Student: What is the target, and where does the binder sit?

Tutor: It is a DUF3703 domain-containing protein from Alphaproteobacteria. The site is a largely hydrophobic helical surface with adjoining loops. All structures and outcomes here are predicted by computation, and none has been checked by experiment.

Student: Here is the target: MLDRRQAAGLIAAEMTHYRAARRAGDYPAAWRALERAHIVAQPFFGIHLSSHGHMLGFAMALGDWREAAGQIFRLALVPLGSLTGRIPAGNSGRARVSAFQPMAIPSDLAAAMSRRDKQMTGR

And the starting minibinder, 68 residues long: PSPYELLAIVKGIALKAYAVVAELIRVRSGGNEELVERFVRASKEAVETNESDYLEMVRAKEAAEAQQ

Computed backbone of the complex, before any changes:
Amino acid sequence: MLDRRQAAGLIAAEMTHYRAARRAGDYPAAWRALERAHIVAQPFFGIHLSSHGHMLGFAMALGDWREAAGQIFRLALVPLGSLTGRIPAGNSGRARVSAFQPMAIPSDLAAAMSRRDKQMTGR
Amino acid sequence: PSPYELLAIVKGIALKAYAVVAELIRVRSGGNEELVERFVRASKEAVETNESDYLEMVRAKEAAEAQQ
């Protein structure tokens, strides 16, 4: 299991990717970075909330009201997931995906999460 | 609380947040009612979709538990 500091490091890398993609106008890549950050953030209440905040902000900037409204609902759901312990692993966090559906973690992200976990355990 | 009570709480929070955001859109857009209406419609769809997905999950778990 990643600790909070390891998760923050992985998320920071994805946020760098997000900002670069957004500047380049590559909105699919920008969303992919935010989705990957959400997957890592899910176990950590505050980081999970922040992840949805970033998605909301991007949706608002794009004028994507369906996504924005979905992200607002997701923000209300975060406490529910924390209270029930029902956090679907690998969920992208996007509005059009069920908030309760487990999804496959991208293989490169899963490898990165594994390497950091093993590295911390070995230290 | 029961799964149904938790849903009611989350819906209540979301509906209050939607009301606030709709008003902020109205103020920031100088009274653009078309924009406000688009957001309100999106918020109603978000509530309906998330409620349906949540209840589907709850009912599936209840059915699985009854089979045990």

Each round mutates the best binder so far, the reference. What does V58R do in helix 2?

Tutor: It ranks worse. Neither valine nor arginine keeps a steady hold on the target, so contacts don't explain the drop.

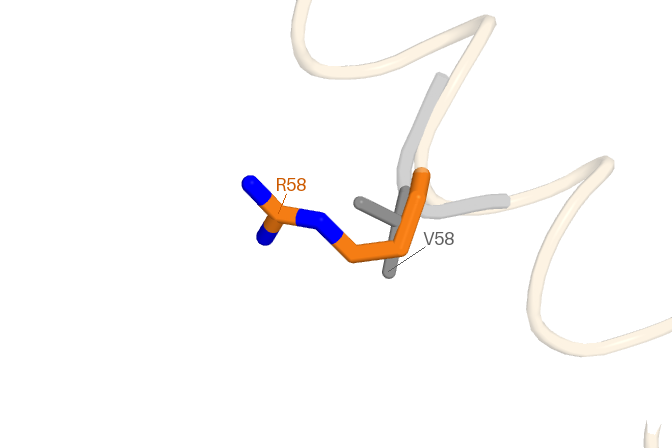
V58R, with no target residue close enough to draw; close-ups show old side chains in gray, new ones in orange and target residues in blue. In every panel, a dashed line is a polar contact in that particular model; the discussion ignores those that don't recur across predictions.

Student: And A42Y with Y54M, on the same helix?

Tutor: The pair ranks lower. Y42 adds target R66 to alanine's contact with W65, while M54 keeps target F100 but trades L80 for F73 and L77. Other contacts shift too, and neither mutation can be blamed alone.

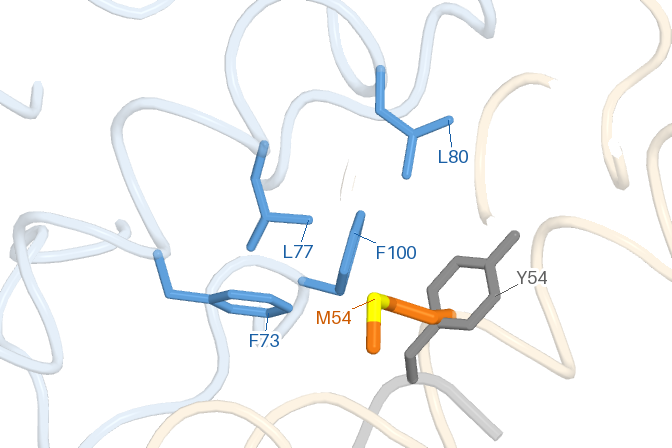
Y54M with target F73, L77, L80 and F100.

Student: What about K61R, further along helix 2?

Tutor: It ranks better and becomes the reference. Both side chains lie against target R86, positive beside positive, so the contacts leave the gain unexplained.

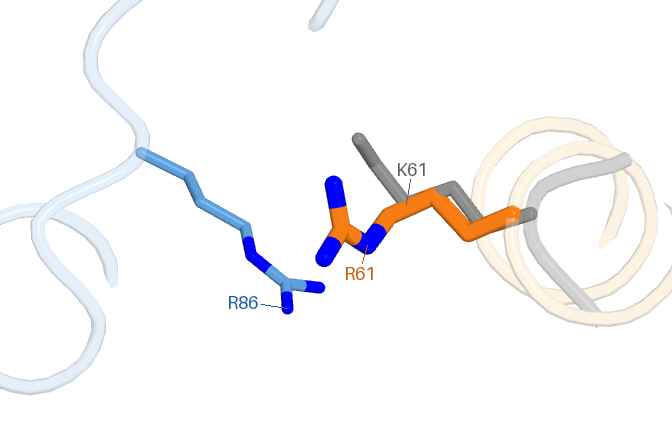
K61R beside target R86.

Student: How does A14L fare in helix 1?

Tutor: It ranks far worse. Alanine rests against target F73, whereas the leucine variant cannot be placed reliably. The space is probably too tight for leucine.

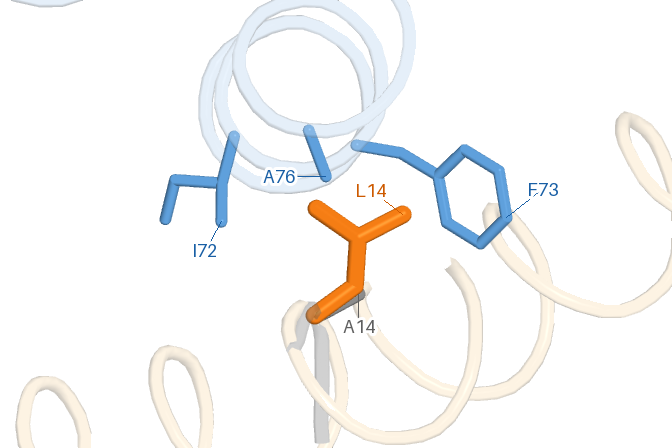
A14L overlaid on the earlier pose, with target I72, F73 and A76.

Student: V10M and L35W, one in each helix?

Tutor: Computed binding goes down sharply. V10 nestles among target F73, A76, L77 and L80, but methionine retains only L80. Position 35 still meets target W65. The lost packing is a plausible cause, though tryptophan's bulk may contribute.

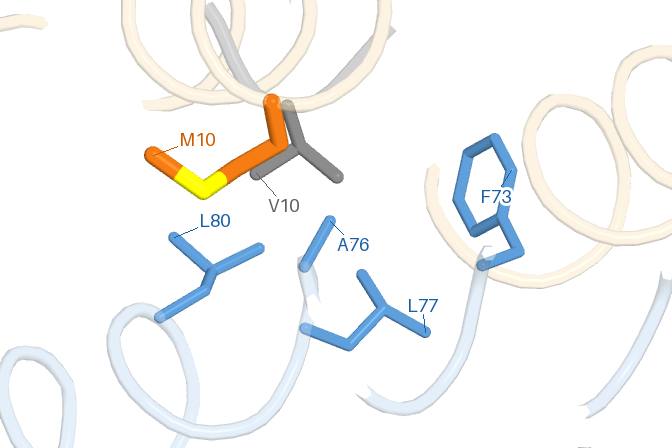
V10M with target F73, A76, L77 and L80.

Student: What happens with L6I and Y54K?

Tutor: They rank far lower. L6 in helix 1 touches target L80, and Y54 touches target F100, but the variant has no dependable pose. A charge beside that phenyl ring may be costly, although this round doesn't isolate it.

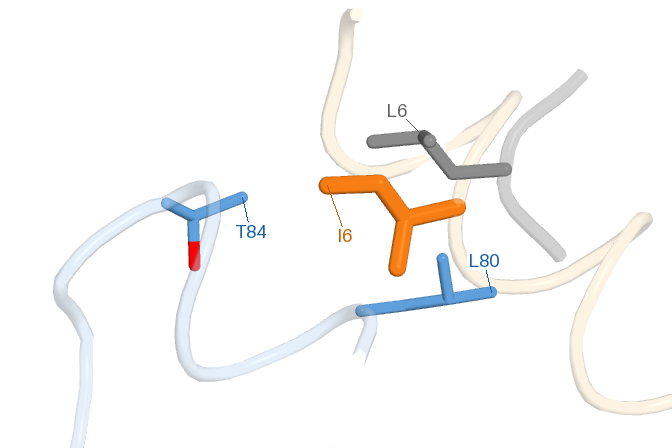
L6I near target L80 and T84.

Student: And L6S alone?

Tutor: It is expected to reduce affinity greatly. Serine still reaches target L80, but a small polar side chain presumably covers it much less well than leucine.

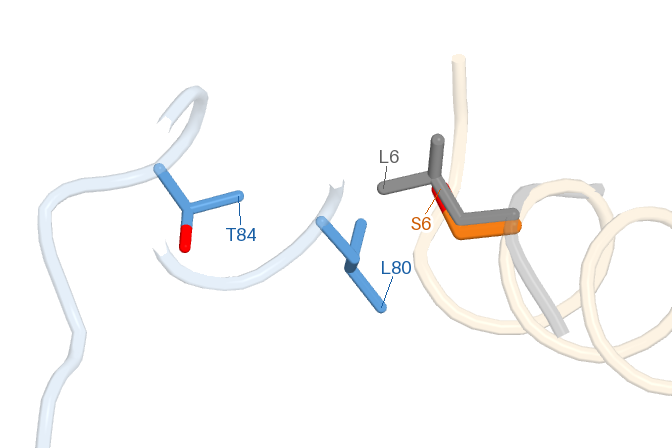
L6S near target L80 and T84.

Student: What about A17L in helix 1, with L35I?

Tutor: This ranks higher, and both carry forward. Alanine only grazes target I72, while leucine settles against it, possibly filling a gap. I35 stays on target W65, which binder F39 now also meets, and binder I25 gains target M60. The credit belongs to the pair.

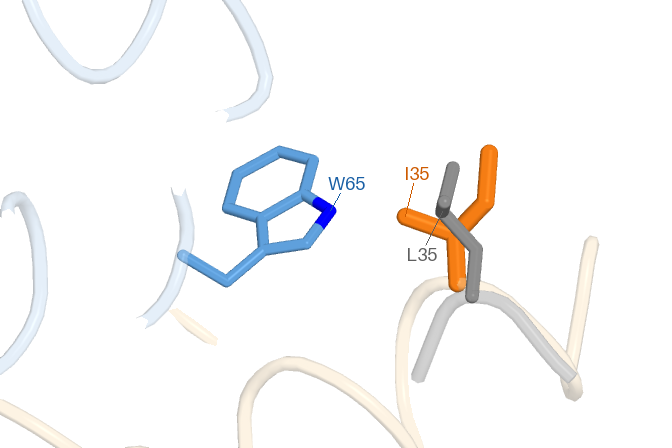
L35I beside target W65.

Student: How do D53G and Y54L do in helix 2?

Tutor: They rank worse. Glycine nearly loses aspartate's contacts with target S98 and F100, though L54 keeps F100. Thinner coverage of that loop, or glycine's tendency to loosen helices, could be responsible.

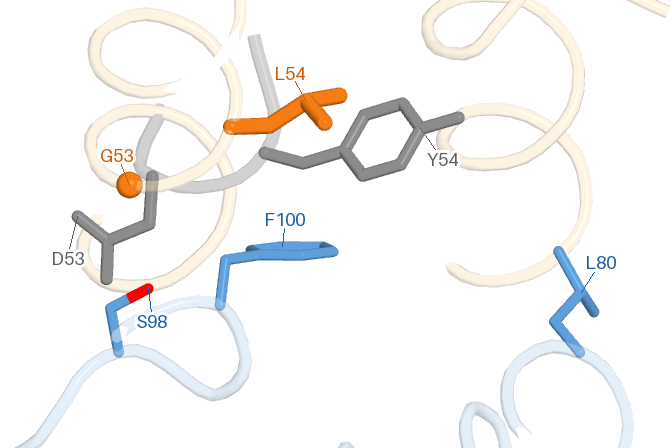
D53G and Y54L with target L80, S98 and F100.

Student: L17M together with Y18K?

Tutor: Computed binding falls steeply, and no reliable pose emerges. In the reference, both positions press on target I72, and Y18 also packs against target A69 and hydrogen-bonds to its backbone. Lysine may suit this nonpolar patch poorly, but methionine's share is unknown.

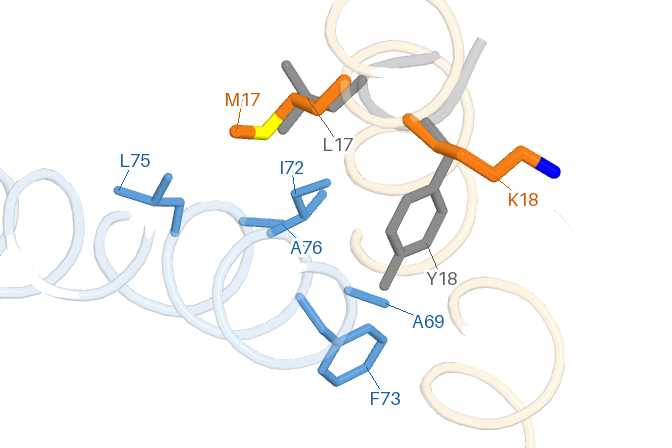
L17M and Y18K with target A69, I72, F73, L75 and A76.

Student: What do I25L and N50M give?

Tutor: A lower rank, and a different pose. Position 25 in helix 1 leaves target M60 and W65 for P79 and L83. Position 50 in helix 2 leaves target F73 for G53, L56, G57 and M60. The added hydrophobic surface may favor a competing placement.

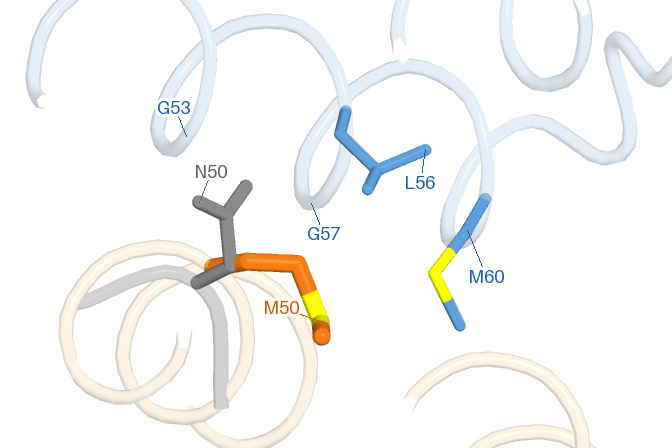
N50M with target G53, L56, G57 and M60, the old binder overlaid on the new pose.

Student: And Y18L by itself?

Tutor: It ranks about the same, so the reference stays. Leucine gives up the hydrogen bond but still covers target A69 and I72, suggesting that packing matters more here than the hydroxyl.

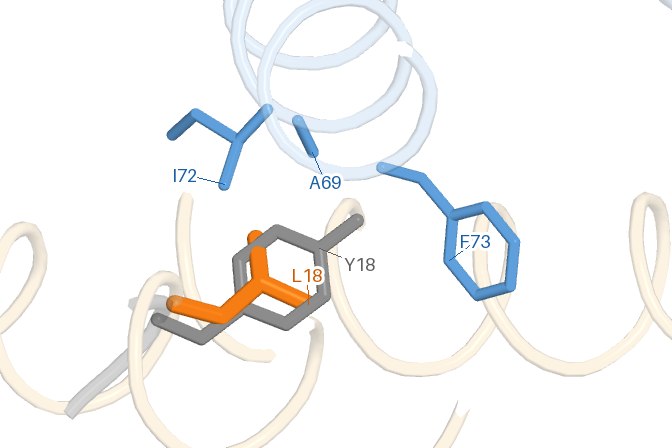
Y18L with target A69, I72 and F73.

Student: What about R38L and N50Y in helix 2?

Tutor: They rank far worse, and the binder relocates. Position 38 moves from target W65 to F45, and position 50 from target F73 to G53, L56 and G57. Both variants that replace N50 with something larger and more hydrophobic change the pose, though each carries another mutation.

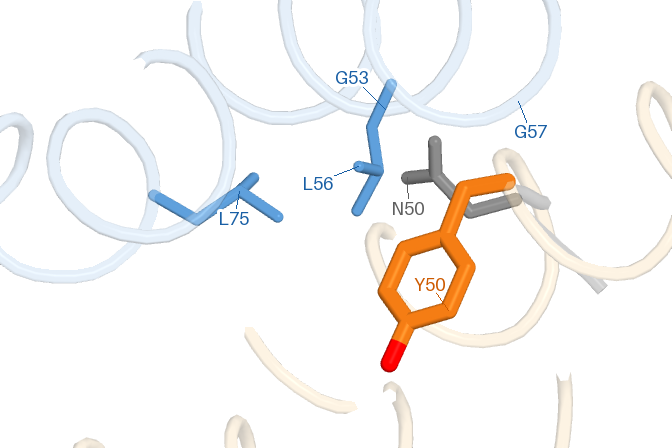
N50Y with target G53, L56, G57 and L75, the old binder overlaid on the new pose.

Student: L17F with V47L?

Tutor: A large loss of affinity is expected. F17 spreads beyond target I72 to L75 and A76, while position 47 in helix 2 stays on target F73. Touching more residues need not mean fitting better, and either larger side chain might crowd the interface.

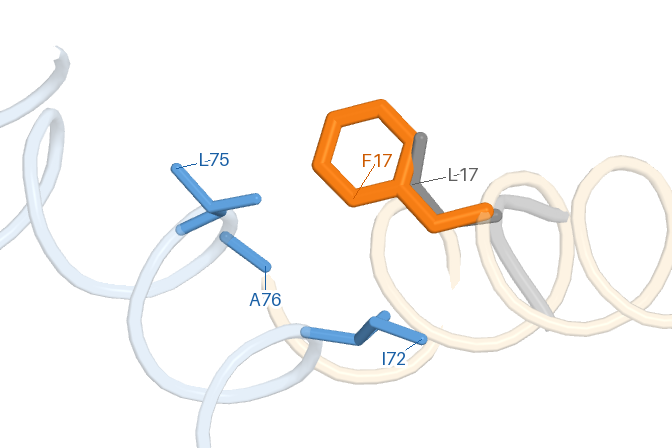
L17F with target I72, L75 and A76.

Student: How about T49K and R61E, both in helix 2?

Tutor: Computed binding goes up, making this the reference. T49 has no lasting contact, whereas lysine lies along target R96 and hydrogen-bonds to its backbone. E61 replaces a like-charge pairing with a salt bridge to target R86, which binder M57 now touches too. Either mutation, or both, could supply the gain.

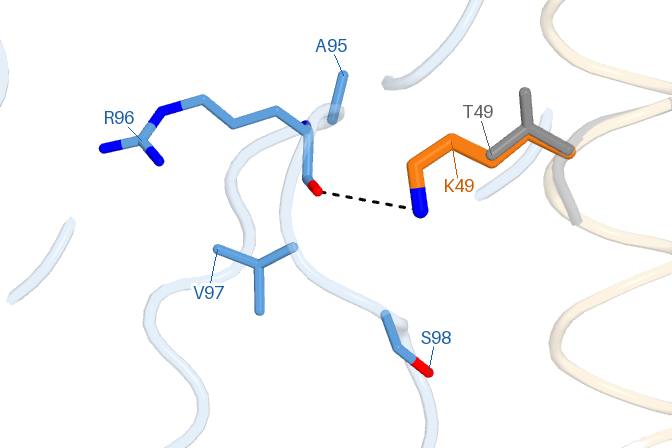
T49K with target A95, R96, V97 and S98.

Student: What comes of A14T and E45Q?

Tutor: The rank is essentially unchanged, and neither is kept. Threonine preserves the contact with target F73, so position 14 seems to accept modest growth. In helix 2, Q45 loses the salt bridge to target R66 and merely brushes it. That bridge may be dispensable, unless the effects cancel.

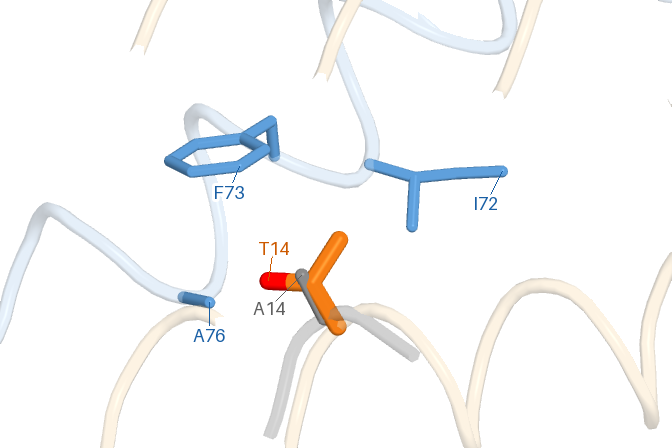
A14T with target I72, F73 and A76.

Student: And K11A in helix 1?

Tutor: It ranks level with the reference, which stands. Alanine gives up most of lysine's contact with target F73, so that contact probably contributes little.

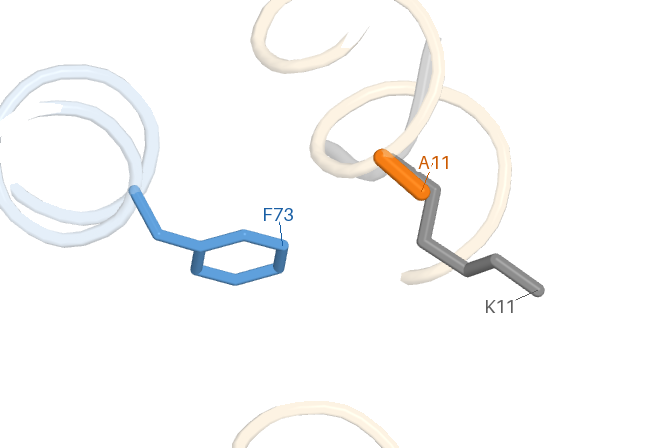
K11A beside target F73.

Student: What does A42Q do?

Tutor: Computed binding holds about steady, and A42 stays. Glutamine touches target W65 and R66 as alanine does, while binder E45 loses its salt bridge, again hinting that the bridge is optional.

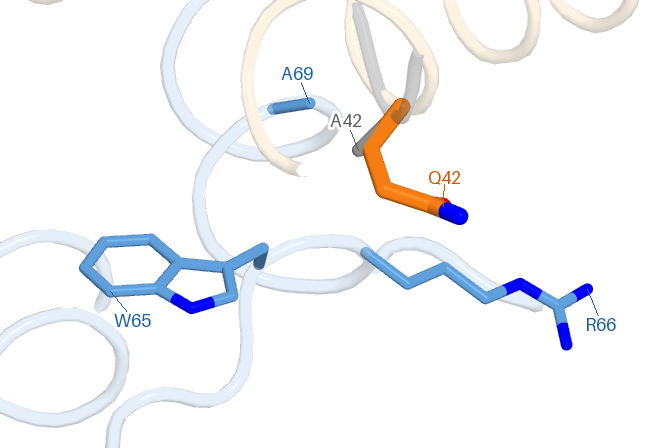
A42Q with target W65, R66 and A69.

Student: Y18W with M57Y?

Tutor: That ranks lower. Tryptophan keeps tyrosine's contacts and adds target F73, but binder V47 loses its own contact with that ring. In helix 2, Y57 retains target F100 and loses R86. The bigger rings may disturb neighboring packing, though their effects can't be separated.

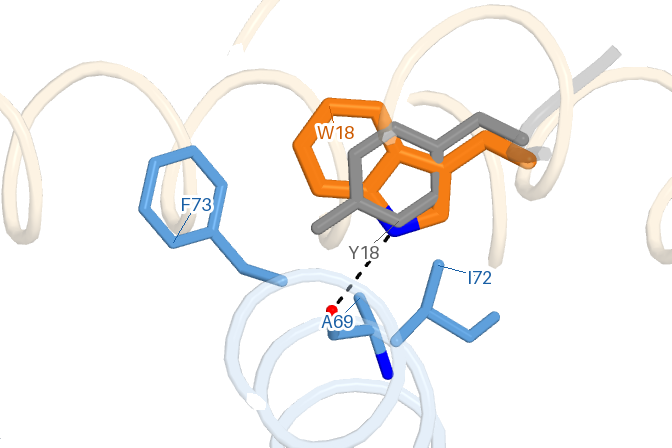
Y18W with target A69, I72 and F73.

Student: Which design is best overall?

Tutor: The one carrying A17L, L35I, T49K and K61E, the last by way of arginine. It ranks far better than the start, with a confidently predicted interface: PSPYELLAIVKGIALKLYAVVAELIRVRSGGNEEIVERFVRASKEAVEKNESDYLEMVRAEEAAEAQQ

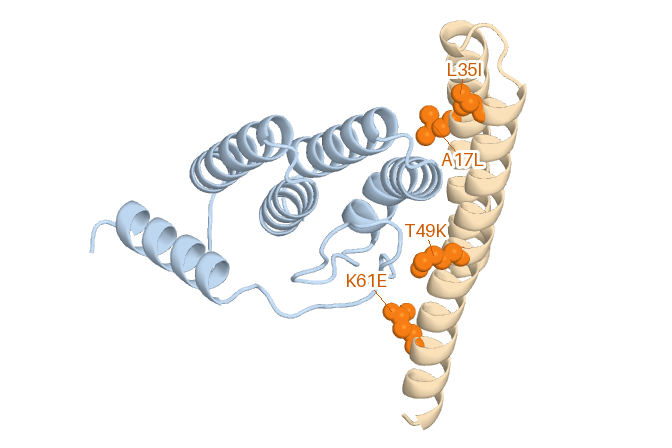
The final complex, with the target pale blue, the binder pale orange and side chains that differ from the start as orange spheres.

Student: So what does this target want from a binder?

Tutor: The predictions favor a closely fitted hydrophobic face. On helix 1, L6 and V10 cover the area around target L80, a small residue at 14 faces target F73, and leucine at 17 with tyrosine or leucine at 18 covers target I72. Binder I25, I35 and F39 gather around target W65. On helix 2, V47 and the polar N50 meet target F73, while D53, Y54 and M57 cover target F100. At the loops, the favored pair is lysine at 49 for the backbone of target R96 and glutamate at 61 for target R86.

They disfavor serine at 6, leucine at 14 and arginine at 58. Paired mutations give less certain warnings against lysine at 18 or 54, glycine at 53, large hydrophobic residues at 50, and extra bulk at 10, 17, 35, 47 or 57.